Mutating a nanobody against a Dialister Rid family hydrolase

The target is a Rid family hydrolase from Dialister, possibly a single domain of it. Its site consists mostly of loops, where hydrophobic side chains lie among polar and charged ones.

Target sequence: MSEIQFKNGNGRFSEAVIHSGIIYTSGIVGDTPGADASLQTKEILAHFDRILAENHSDRKHILDLTVIIPDIRKNVNVVGDIINAWVNQDALPARFTYQGLLVSPLWNVEISMRAAQKS

Starting nanobody (VHH) sequence: QVQLVESGGGLVQAGGSLRLACIASGRTSSLDFMAWFRQAPGKEREFVAAIRLSDGSTYYGESVKGRFTISRDNAKNTVYLQMNRLKPEDTAVYFCAAFKLLGKGPPNREVEAFWGQGTQVTVSS

Backbone model:
């Protein structure tokens, strides 16, 4: 049983936790409050690229994505299309997408990720 | 503790231009973004443009990309929205906003938002 690593905490929770070669991210929101779901999705995926690179992983090792969209009927297609363009086509992760309210109404999407570290 | 005052709204014919300004006062040094939103009657508030105050990066809604430009004057705490090739669909109340991202670290961030009173833009056909 490997030790548990807690990454980039903010005093309330970690950005990611690593255990047994698996990266578990927090829910990640975008950087630009109030921006369209398109921009916020791109911002989140850039954070995932950073988190993967920092923790010896890449887009080929993503296990799942959980996607929360406050207005799913308005935004699911644009969010989905951006994720689909970003993921590795030979290693499509599991995905769960649903509607839910987020911590601020200025966030239009939140995504969490689990990924395996490279062996 | 941030006050935002918009100006520059008015009536303009389709194809024309307007320049909106937003003057921020108060405790502005802690702000992370300034932005423009708009709201047409019976519609939800729509994102128009934002500028990140740390590095000047700019962001646009799809309906205005290529026609509108957000900029700032760092010496005066003023943010501008240059609106070109205006269409009747651009008719709305335009609101200035400023955002402070709360907390240290990356995920699930709360936002402190400050809003102006809005300025009317009307584009006639």
């Amino acid at each position: 049983m490997s030790e548990i690593q807690f990454k980039n905490g903010n005093g309330r929770f970690s950005e990611a936790v690593i255990h047994s070669g698996i990266i578990y991210t927090s829910g990640i929101v975008g950087d630009t409050p109030g921006a369209d779901a398109s921009l916020q999705t791109k911002e989140i995926l850039a954070h995932f690229d950073r988190i993967l690179a920092e923790n010896h992983s890449d887009r080929k090792h993503i296990l799942d994505l959980t996607v929360i969209i406050p207005d799913i009927r308005k935004n699911v297609n644009v969010v989905g299309d951006i994720i689909n363009a970003w993921v590795n086509q030979d290693a499509l992760p599991a995905r769960f997408t649903y509607q839910g309210l987020l911590v601020s109404p200025l966030w239009n999407v939140e995504i969490s990720m689990r990924a395996a570290q490279k062996s | 503790q941030v006050q935002l005052v918009e100006s520059g709204g008015g009536l303009v014919q389709a194809g024309g231009s307007l320049r909106l300004a937003c003057i921020a006062s108060g405790r502005t040094s802690s702000l992370d973004f300034m932005a423009w939103f708009r709201q047409a009657p019976g519609k939800e508030r729509e994102f128009v443009a934002a500028i990140r105050l740390s590095d000047g990066s700019t962001y646009y809604g799809e309906s205005v990309k290529g026609r509108f430009t957000i900029s700032r004057d760092n010496a005066k705490n003023t943010v501008y929205l240059q609106m070109n090739r205006l269409k009747p669909e651009d008719t709305a109340v335009y609101f200035c906003a400023a955002f402070k991202l709360l907390g240290k670290g990356p995920p699930n961030r709360e936002v402190e938002a400050f809003w102006g009173q809005g300025t009317q833009v009307t584009v006639s056909s």

All structures and binding outcomes here are computed, not measured. Numbering runs sequentially along each chain, without an antibody scheme. Each round mutates only the binder and is compared with the baseline, the best design so far.

In round 1, would p.Phe33Glu/p.Arg109Lys be worth keeping? Phe33 in CDR1 rests on target Asp31, Thr32 and Pro33, and the backbone of Arg109 in CDR3 hydrogen-bonds to target Trp107. No, predicted binding declines sharply. No reliable pose emerges. Glutamate may be repelled by target Asp31, but the two mutations cannot be separated.

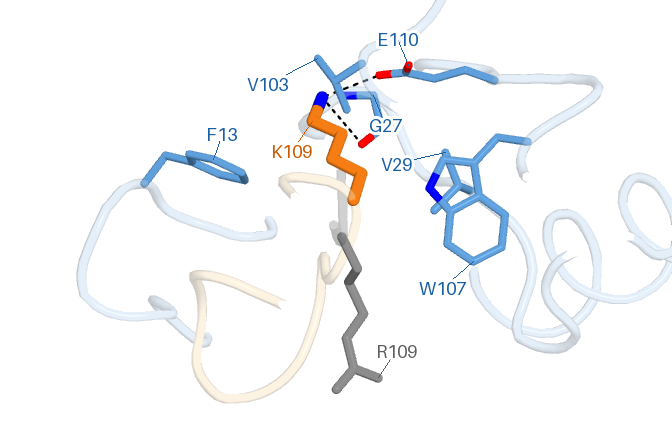
The p.Arg109Lys site near target Phe13, Trp107 and Glu110, with the old side chain gray, the new one orange and target residues blue. Only one of the repeated predictions is pictured each time, with dashes for its possible hydrogen bonds; the text follows the consensus of the predictions, so the two can differ.

In round 2, would p.Phe33Lys, replacing the same ring over target Asp31 to Pro33, make the nanobody bind any differently? Yes, it is predicted to bind more weakly. Lysine hydrogen-bonds to the backbone of target Asp31 and touches Thr32, but leaves Pro33, while CDR3 loses some packing on target Leu106 and Trp107. The new bond apparently cannot repay the lost hydrophobic contact.

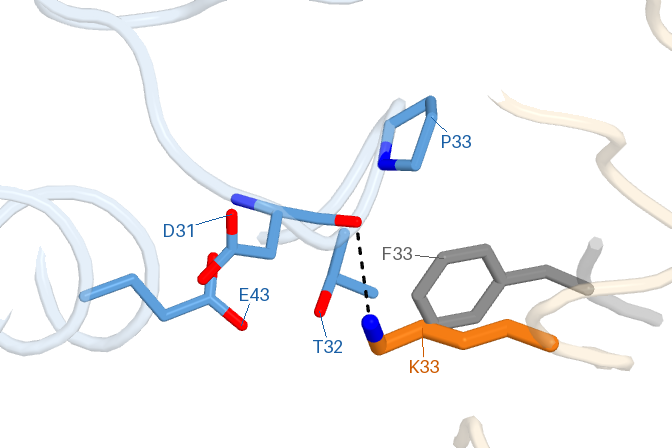
The p.Phe33Lys site with target Asp31, Thr32 and Pro33.

In round 3, does p.Lys104Met/p.Val111Ala render the binder less effective? In CDR3, Lys104 grazes target Asn10, and Val111 nestles among target Pro33, Ser104, Leu106 and Trp107. Yes, it is predicted to be far less effective. Methionine settles against Asn10, but alanine only brushes Leu106. An underfilled hydrophobic patch is a plausible cause, though neither change is isolated.

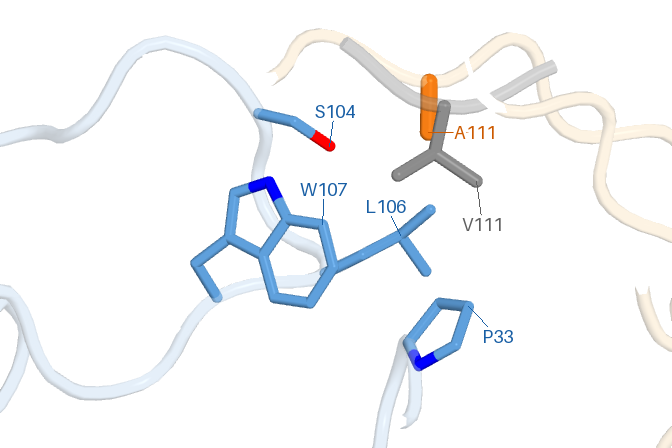
The p.Val111Ala site with target Pro33, Ser104, Leu106 and Trp107.

In round 4, does p.Phe99Val/p.Asn108Val/p.Val111Tyr make the binder stick better? Besides Val111, this changes CDR3's Phe99, which lies on target Pro33 and Leu106, and Asn108, which touches target Phe13 and Val103 and pairs backbones with Gly27. No, computed binding is much worse. The complex cannot be modelled with confidence, so a gap at binder position 99 and crowding at 111 are only guesses.

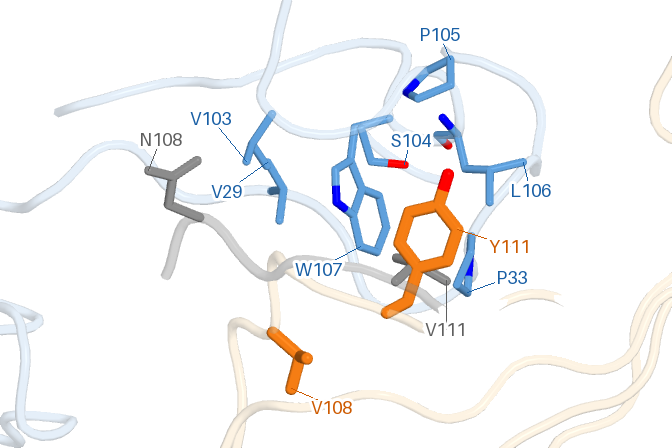
The p.Asn108Val/p.Val111Tyr sites laid onto the baseline pose, with target Pro33, Val103, Leu106 and Trp107.

In round 5, how does p.Leu101Phe alter the interaction? Leu101 in CDR3 sits against target Pro33 and Trp107. The predicted interaction is enhanced, and this becomes the baseline. Phenylalanine keeps both partners, and binder Phe47 gains contact with target Thr32. A flat aromatic ring probably fits the proline and tryptophan rings better than a branched chain does.

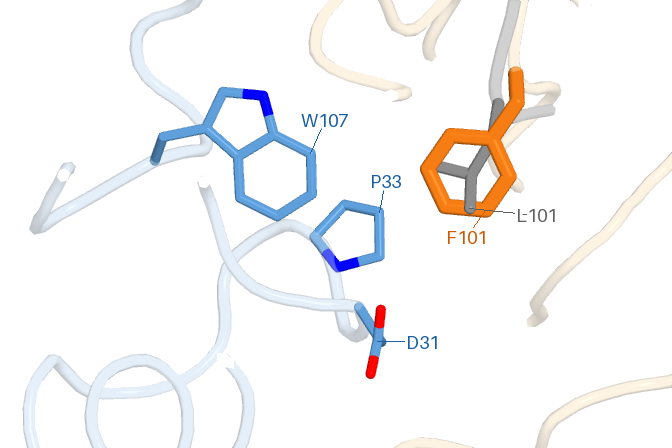
The p.Leu101Phe site with target Asp31, Pro33 and Trp107.

In round 6, does p.Ala113Asn do anything to binding? Ala113 in CDR3 lightly touches target Leu106. Yes, it greatly weakens predicted binding. Asparagine makes the same faint contact, but binder Glu44 loses its salt bridge to target Lys74, and binder Phe47 and Val111 leave target Thr32 and Pro33, respectively. Local contacts do not explain this, although a larger polar group may disturb the loop's shape.

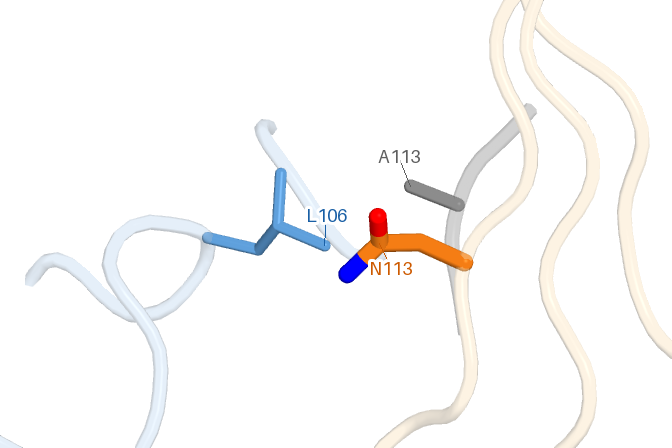
The p.Ala113Asn site with target Leu106.

In round 7, would p.Phe33Leu/p.Phe101Asp be worth adopting? Phe33 covers target Asp31 to Pro33, and Phe101 meets target Pro33 and Trp107. No, modelled binding declines. Leucine keeps only Thr32, and aspartate finds no steady partner, although binder Arg52 gains hydrogen bonds to target Asp31 and Thr32. A carboxylate probably suits the target's rings poorly, but leucine may share the blame.

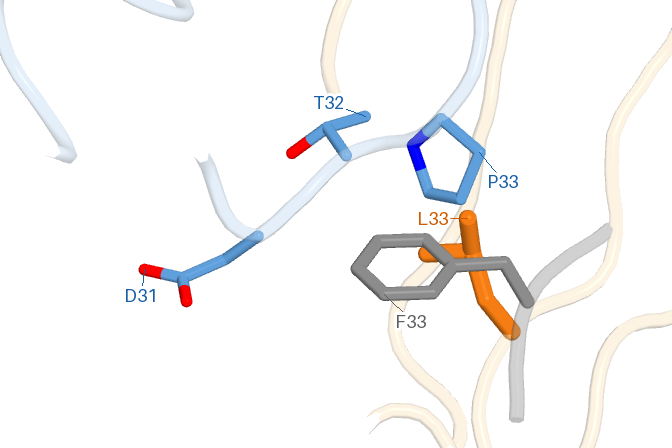
The p.Phe33Leu site with target Asp31, Thr32 and Pro33.

In round 8, would p.Phe101Lys/p.Gly105Gln/p.Ala113Leu leave binding any different? Within CDR3, Phe101 lies on target Pro33 and Trp107, while Gly105 and Ala113 skim target Asn10 and Leu106, respectively. Yes, binding is expected to be far weaker. There is no trustworthy pose to interpret. Charge beside the target's rings, or added bulk in the loop, could be responsible.

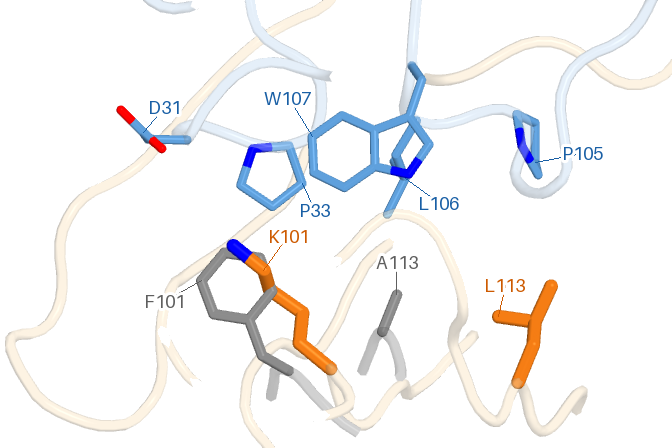
The p.Phe101Lys/p.Ala113Leu sites with target Pro33, Leu106 and Trp107.

In round 9, does p.Pro106Ser/p.Arg109Val/p.Val111Trp make the binder less effective? In this baseline, CDR3's Pro106 touches target Asn8 and Glu15, and Val111 touches target Pro33, Leu106 and Trp107. Arg109 supplements its backbone bond with packing on target Phe13 and Val29 and a salt bridge to target Glu110. Yes, predicted binding falls steeply. The pose shifts, with serine retaining only Glu15, valine only Phe13, and tryptophan missing Leu106. Tryptophan's bulk may displace the loop, though the other changes could contribute.

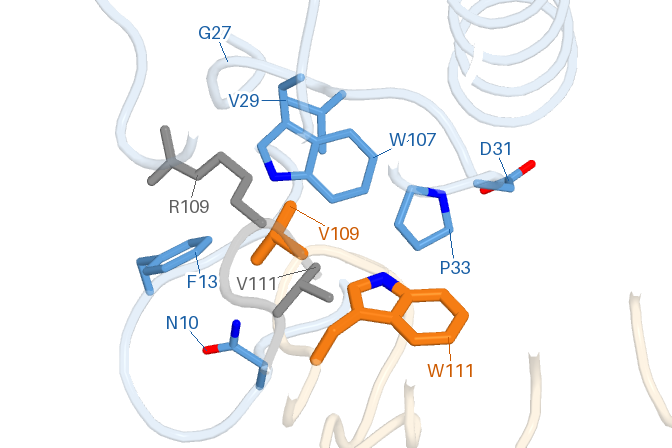
The p.Arg109Val/p.Val111Trp sites with target Phe13, Val29, Pro33 and Trp107.

In round 10, does p.Phe99Leu help the binder stick? Phe99 spans target Pro33 and Leu106. No, computed binding is much worse. Leucine reaches only Pro33. Binder Phe37 picks up target Leu106, while the binder's Glu44 salt bridge and its Phe47 contact with target Thr32 disappear. Hydrophobicity alone seems insufficient here without the ring's reach and shape.

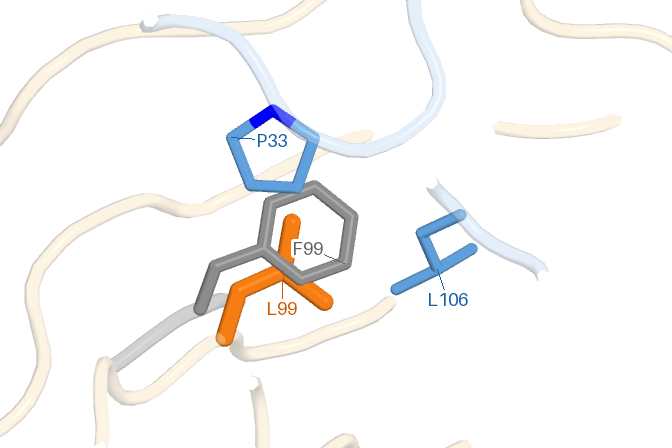
The p.Phe99Leu site with target Pro33 and Leu106.

In round 11, how does p.Val111Lys change the interaction? Val111 sits among target Pro33, Leu106 and Trp107. The predicted interaction is greatly diminished. No dependable pose is found, but a long, charged side chain would plausibly be costly to bury in this nonpolar patch.

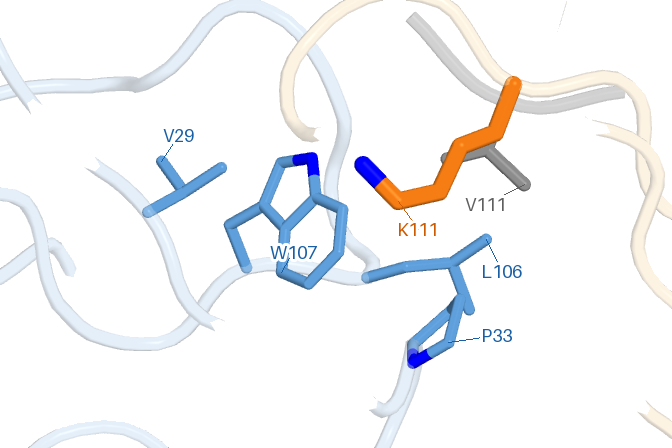
The p.Val111Lys site laid onto the baseline pose, with target Val29, Pro33, Leu106 and Trp107.

In round 12, does p.Pro107His/p.Asn108Met/p.Arg109His affect binding? CDR3's Pro107 rests on target Phe13 and Glu15, Asn108 now grazes target Val29 and Trp107, and Arg109 has the contacts described in round 9. Yes, it severely weakens modelled binding. His107 keeps only Glu15, and methionine meets target Asn10. His109 hydrogen-bonds to target Gly27 and Trp107 and touches Val103, but the salt bridges to target Glu110 and Lys74 are gone. Lost packing on target Phe13 may be part of the cost.

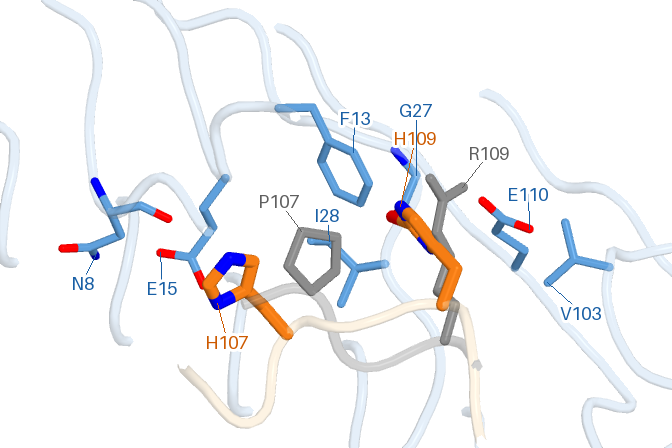
The p.Pro107His/p.Arg109His sites with target Phe13, Glu15, Gly27 and Glu110.

In round 13, would p.Phe33Leu/p.Phe99Trp/p.Asn108Lys be worth keeping? Phe33 lies along target Asp31 to Pro33, Phe99 spans target Pro33 and Leu106, and Asn108 brushes target Val29 and Trp107. No, predicted binding declines sharply. The pose shifts: leucine meets Pro33 and Leu106, tryptophan holds only Leu106, and lysine skims Val29. Binder Phe37 also moves from target Gly34 to Pro105 and Leu106. An oversized ring at position 99 is one possible cause.

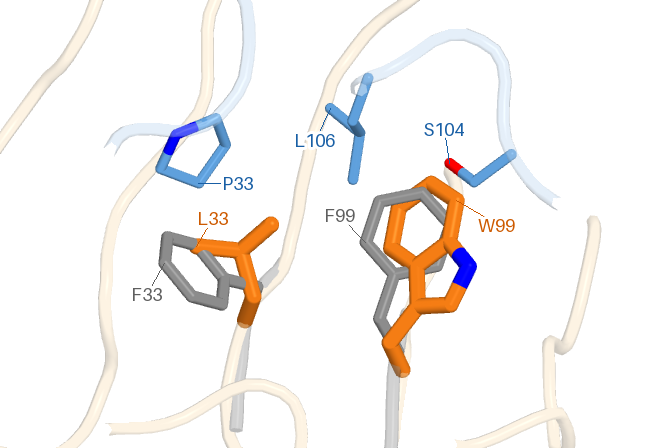
The p.Phe33Leu/p.Phe99Trp sites with target Pro33, Ser104 and Leu106, the old binder laid onto the new pose.

In round 14, would p.Tyr59Val/p.Pro107Ala/p.Arg109Gln make the nanobody bind differently? Tyr59 in CDR2 touches target Thr32 and Leu39, Pro107 touches target Phe13 and Glu15, and Arg109 engages target Phe13, Val29, Trp107 and Glu110. Yes, it is predicted to bind more strongly, and all three mutations enter the baseline. Valine keeps tyrosine's partners, and alanine keeps Phe13. Glutamine gives up the salt bridge but lies against Trp107, preserving the backbone bond. Binder Pro106 now meets target Ile28 and pairs backbones with Val29, suggesting a better seated loop, though no single mutation can be credited.

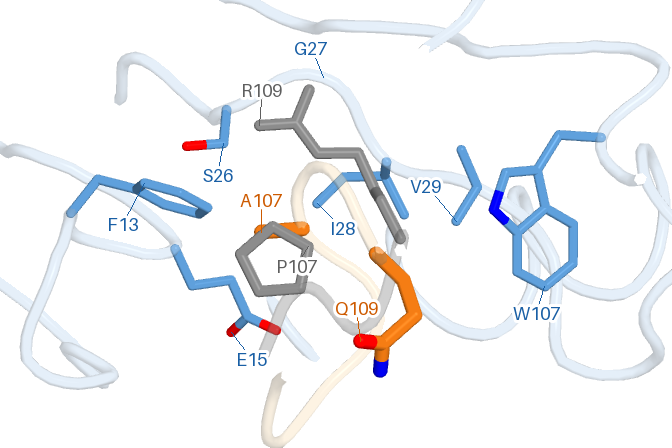
The p.Pro107Ala/p.Arg109Gln sites with target Phe13, Ile28, Val29 and Trp107.

In round 15, does p.Asn108His render the binder less effective? Asn108 now touches target Phe13 and shares a backbone hydrogen bond with Gly27. No, it is predicted to be about equally effective, and the baseline stays. Histidine keeps these contacts, adding target Val103 and a hydrogen bond to target Glu110. The additions bring no evident gain, perhaps because stripping water from polar groups offsets them.

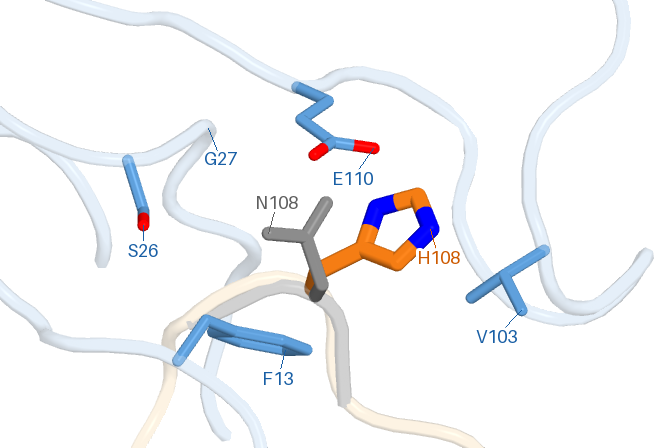
The p.Asn108His site with target Phe13, Gly27, Val103 and Glu110.

In round 16, does p.Phe99Gln/p.Lys104Glu/p.Glu110Asp make the binder stick better? Phe99 covers target Pro33 and Leu106, Lys104 grazes target Asn10, and CDR3's Glu110 touches target Val103 and forms a salt bridge with Arg12. No, computed binding is far worse. In a different pose, glutamine hydrogen-bonds to target Ser104 and keeps Leu106 but loses Pro33. Both new acidic residues bond to Asn10, and aspartate retains the Arg12 bridge. These polar contacts apparently cannot replace the earlier fit.

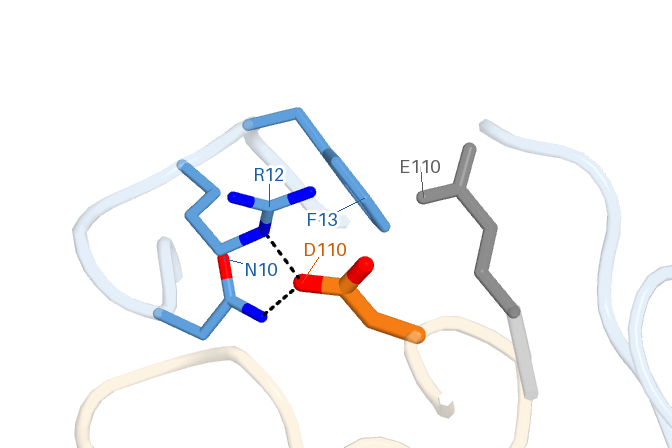
The p.Glu110Asp site with target Asn10, Arg12 and Phe13, the old binder laid onto the new pose.

In round 17, how does p.Phe99Gly/p.Gly103Asn/p.Gln109Ser alter the interaction? Phe99 rests on target Pro33 and Leu106, CDR3's Gly103 has no steady partner, and Gln109 holds target Trp107. The predicted interaction is greatly diminished. Serine preserves glutamine's contacts and asparagine brushes target Asn10 and Phe13, but glycine makes no lasting contact. Binder Phe33 and Val111 also lose some packing. Removal of the ring is the likeliest cause, in line with round 10.

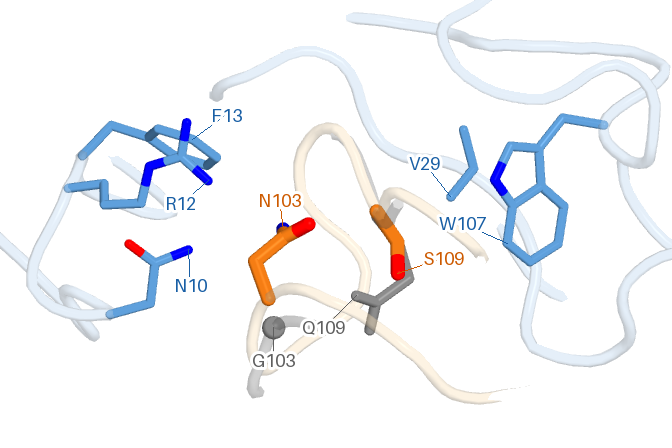
The p.Gly103Asn/p.Gln109Ser sites with target Asn10, Arg12, Phe13 and Trp107.

In round 18, does p.Phe33Leu/p.Gly103Asn do anything to binding? Phe33 lies on target Asp31, Thr32 and Pro33, while Gly103 has no stable contact. Yes, it strengthens predicted binding, and both mutations are kept. Asparagine hydrogen-bonds to target Arg12. Leucine only skims the ring's former partners, and binder Phe47 and Phe101 lose target Gly34 and Trp107, respectively. The new bond may outweigh these losses, but neither mutation is tested alone, and each also appears in poorer combinations.

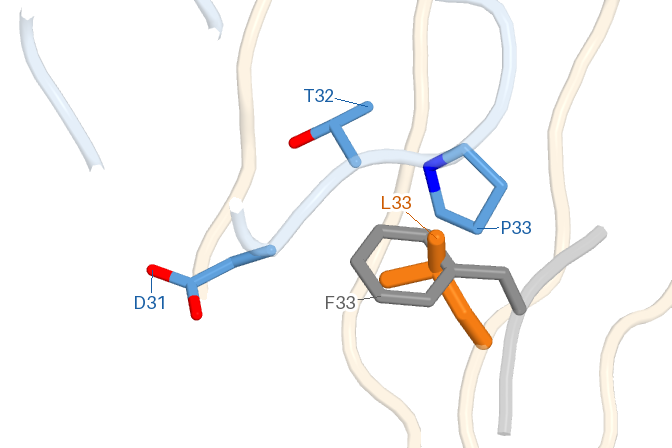
The p.Phe33Leu site beside target Asp31, Thr32 and Pro33.

The best design is that of round 18, carrying p.Phe33Leu/p.Tyr59Val/p.Leu101Phe/p.Gly103Asn/p.Pro107Ala/p.Arg109Gln. It is predicted to bind far better than the starting nanobody, and its interface is modelled with confidence.

Final sequence: QVQLVESGGGLVQAGGSLRLACIASGRTSSLDLMAWFRQAPGKEREFVAAIRLSDGSTVYGESVKGRFTISRDNAKNTVYLQMNRLKPEDTAVYFCAAFKFLNKGPANQEVEAFWGQGTQVTVSS

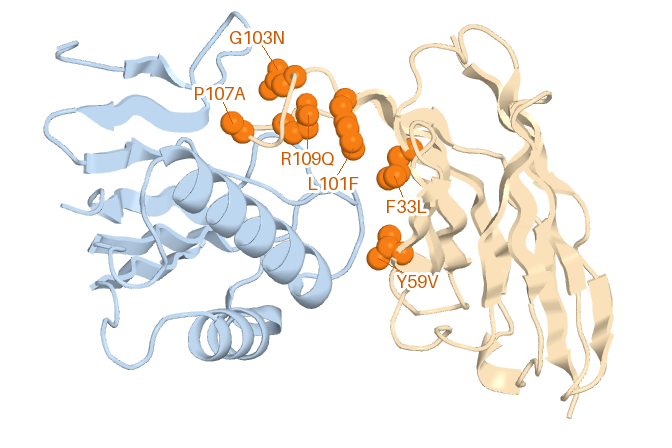
The final complex, with the target pale blue, the binder pale orange and side chains that differ from the start as orange spheres.

The predictions favor a binder whose CDR3 closely fits the hydrophobic patch of target Pro33, Leu106 and Trp107, using phenylalanine at 99 and 101 and a compact valine at 111. Single mutations support each of these choices. They also favor backbone hydrogen bonds from binder Pro106, Asn108 and Gln109 to target Val29, Gly27 and Trp107, respectively, with histidine tolerated at 108. With less direct support, they favor a small binder Ala107 against target Phe13, and polar Asn103 and acidic Glu110 facing target Arg12. Outside CDR3, the binder's nonpolar Phe37, Phe47 and Val59 together cover target Thr32, Gly34, Ala35 and Leu39, while binder Glu44 pairs with target Lys74.

The predictions disfavor leucine at binder position 99, lysine at 33 or 111, and asparagine at 113. Combined mutations also argue, less firmly, against other replacements of Phe99, charge at 101, and shrinking or enlarging Val111. Extra hydrogen bonds are not expected to compensate for a poor fit at the hydrophobic patch.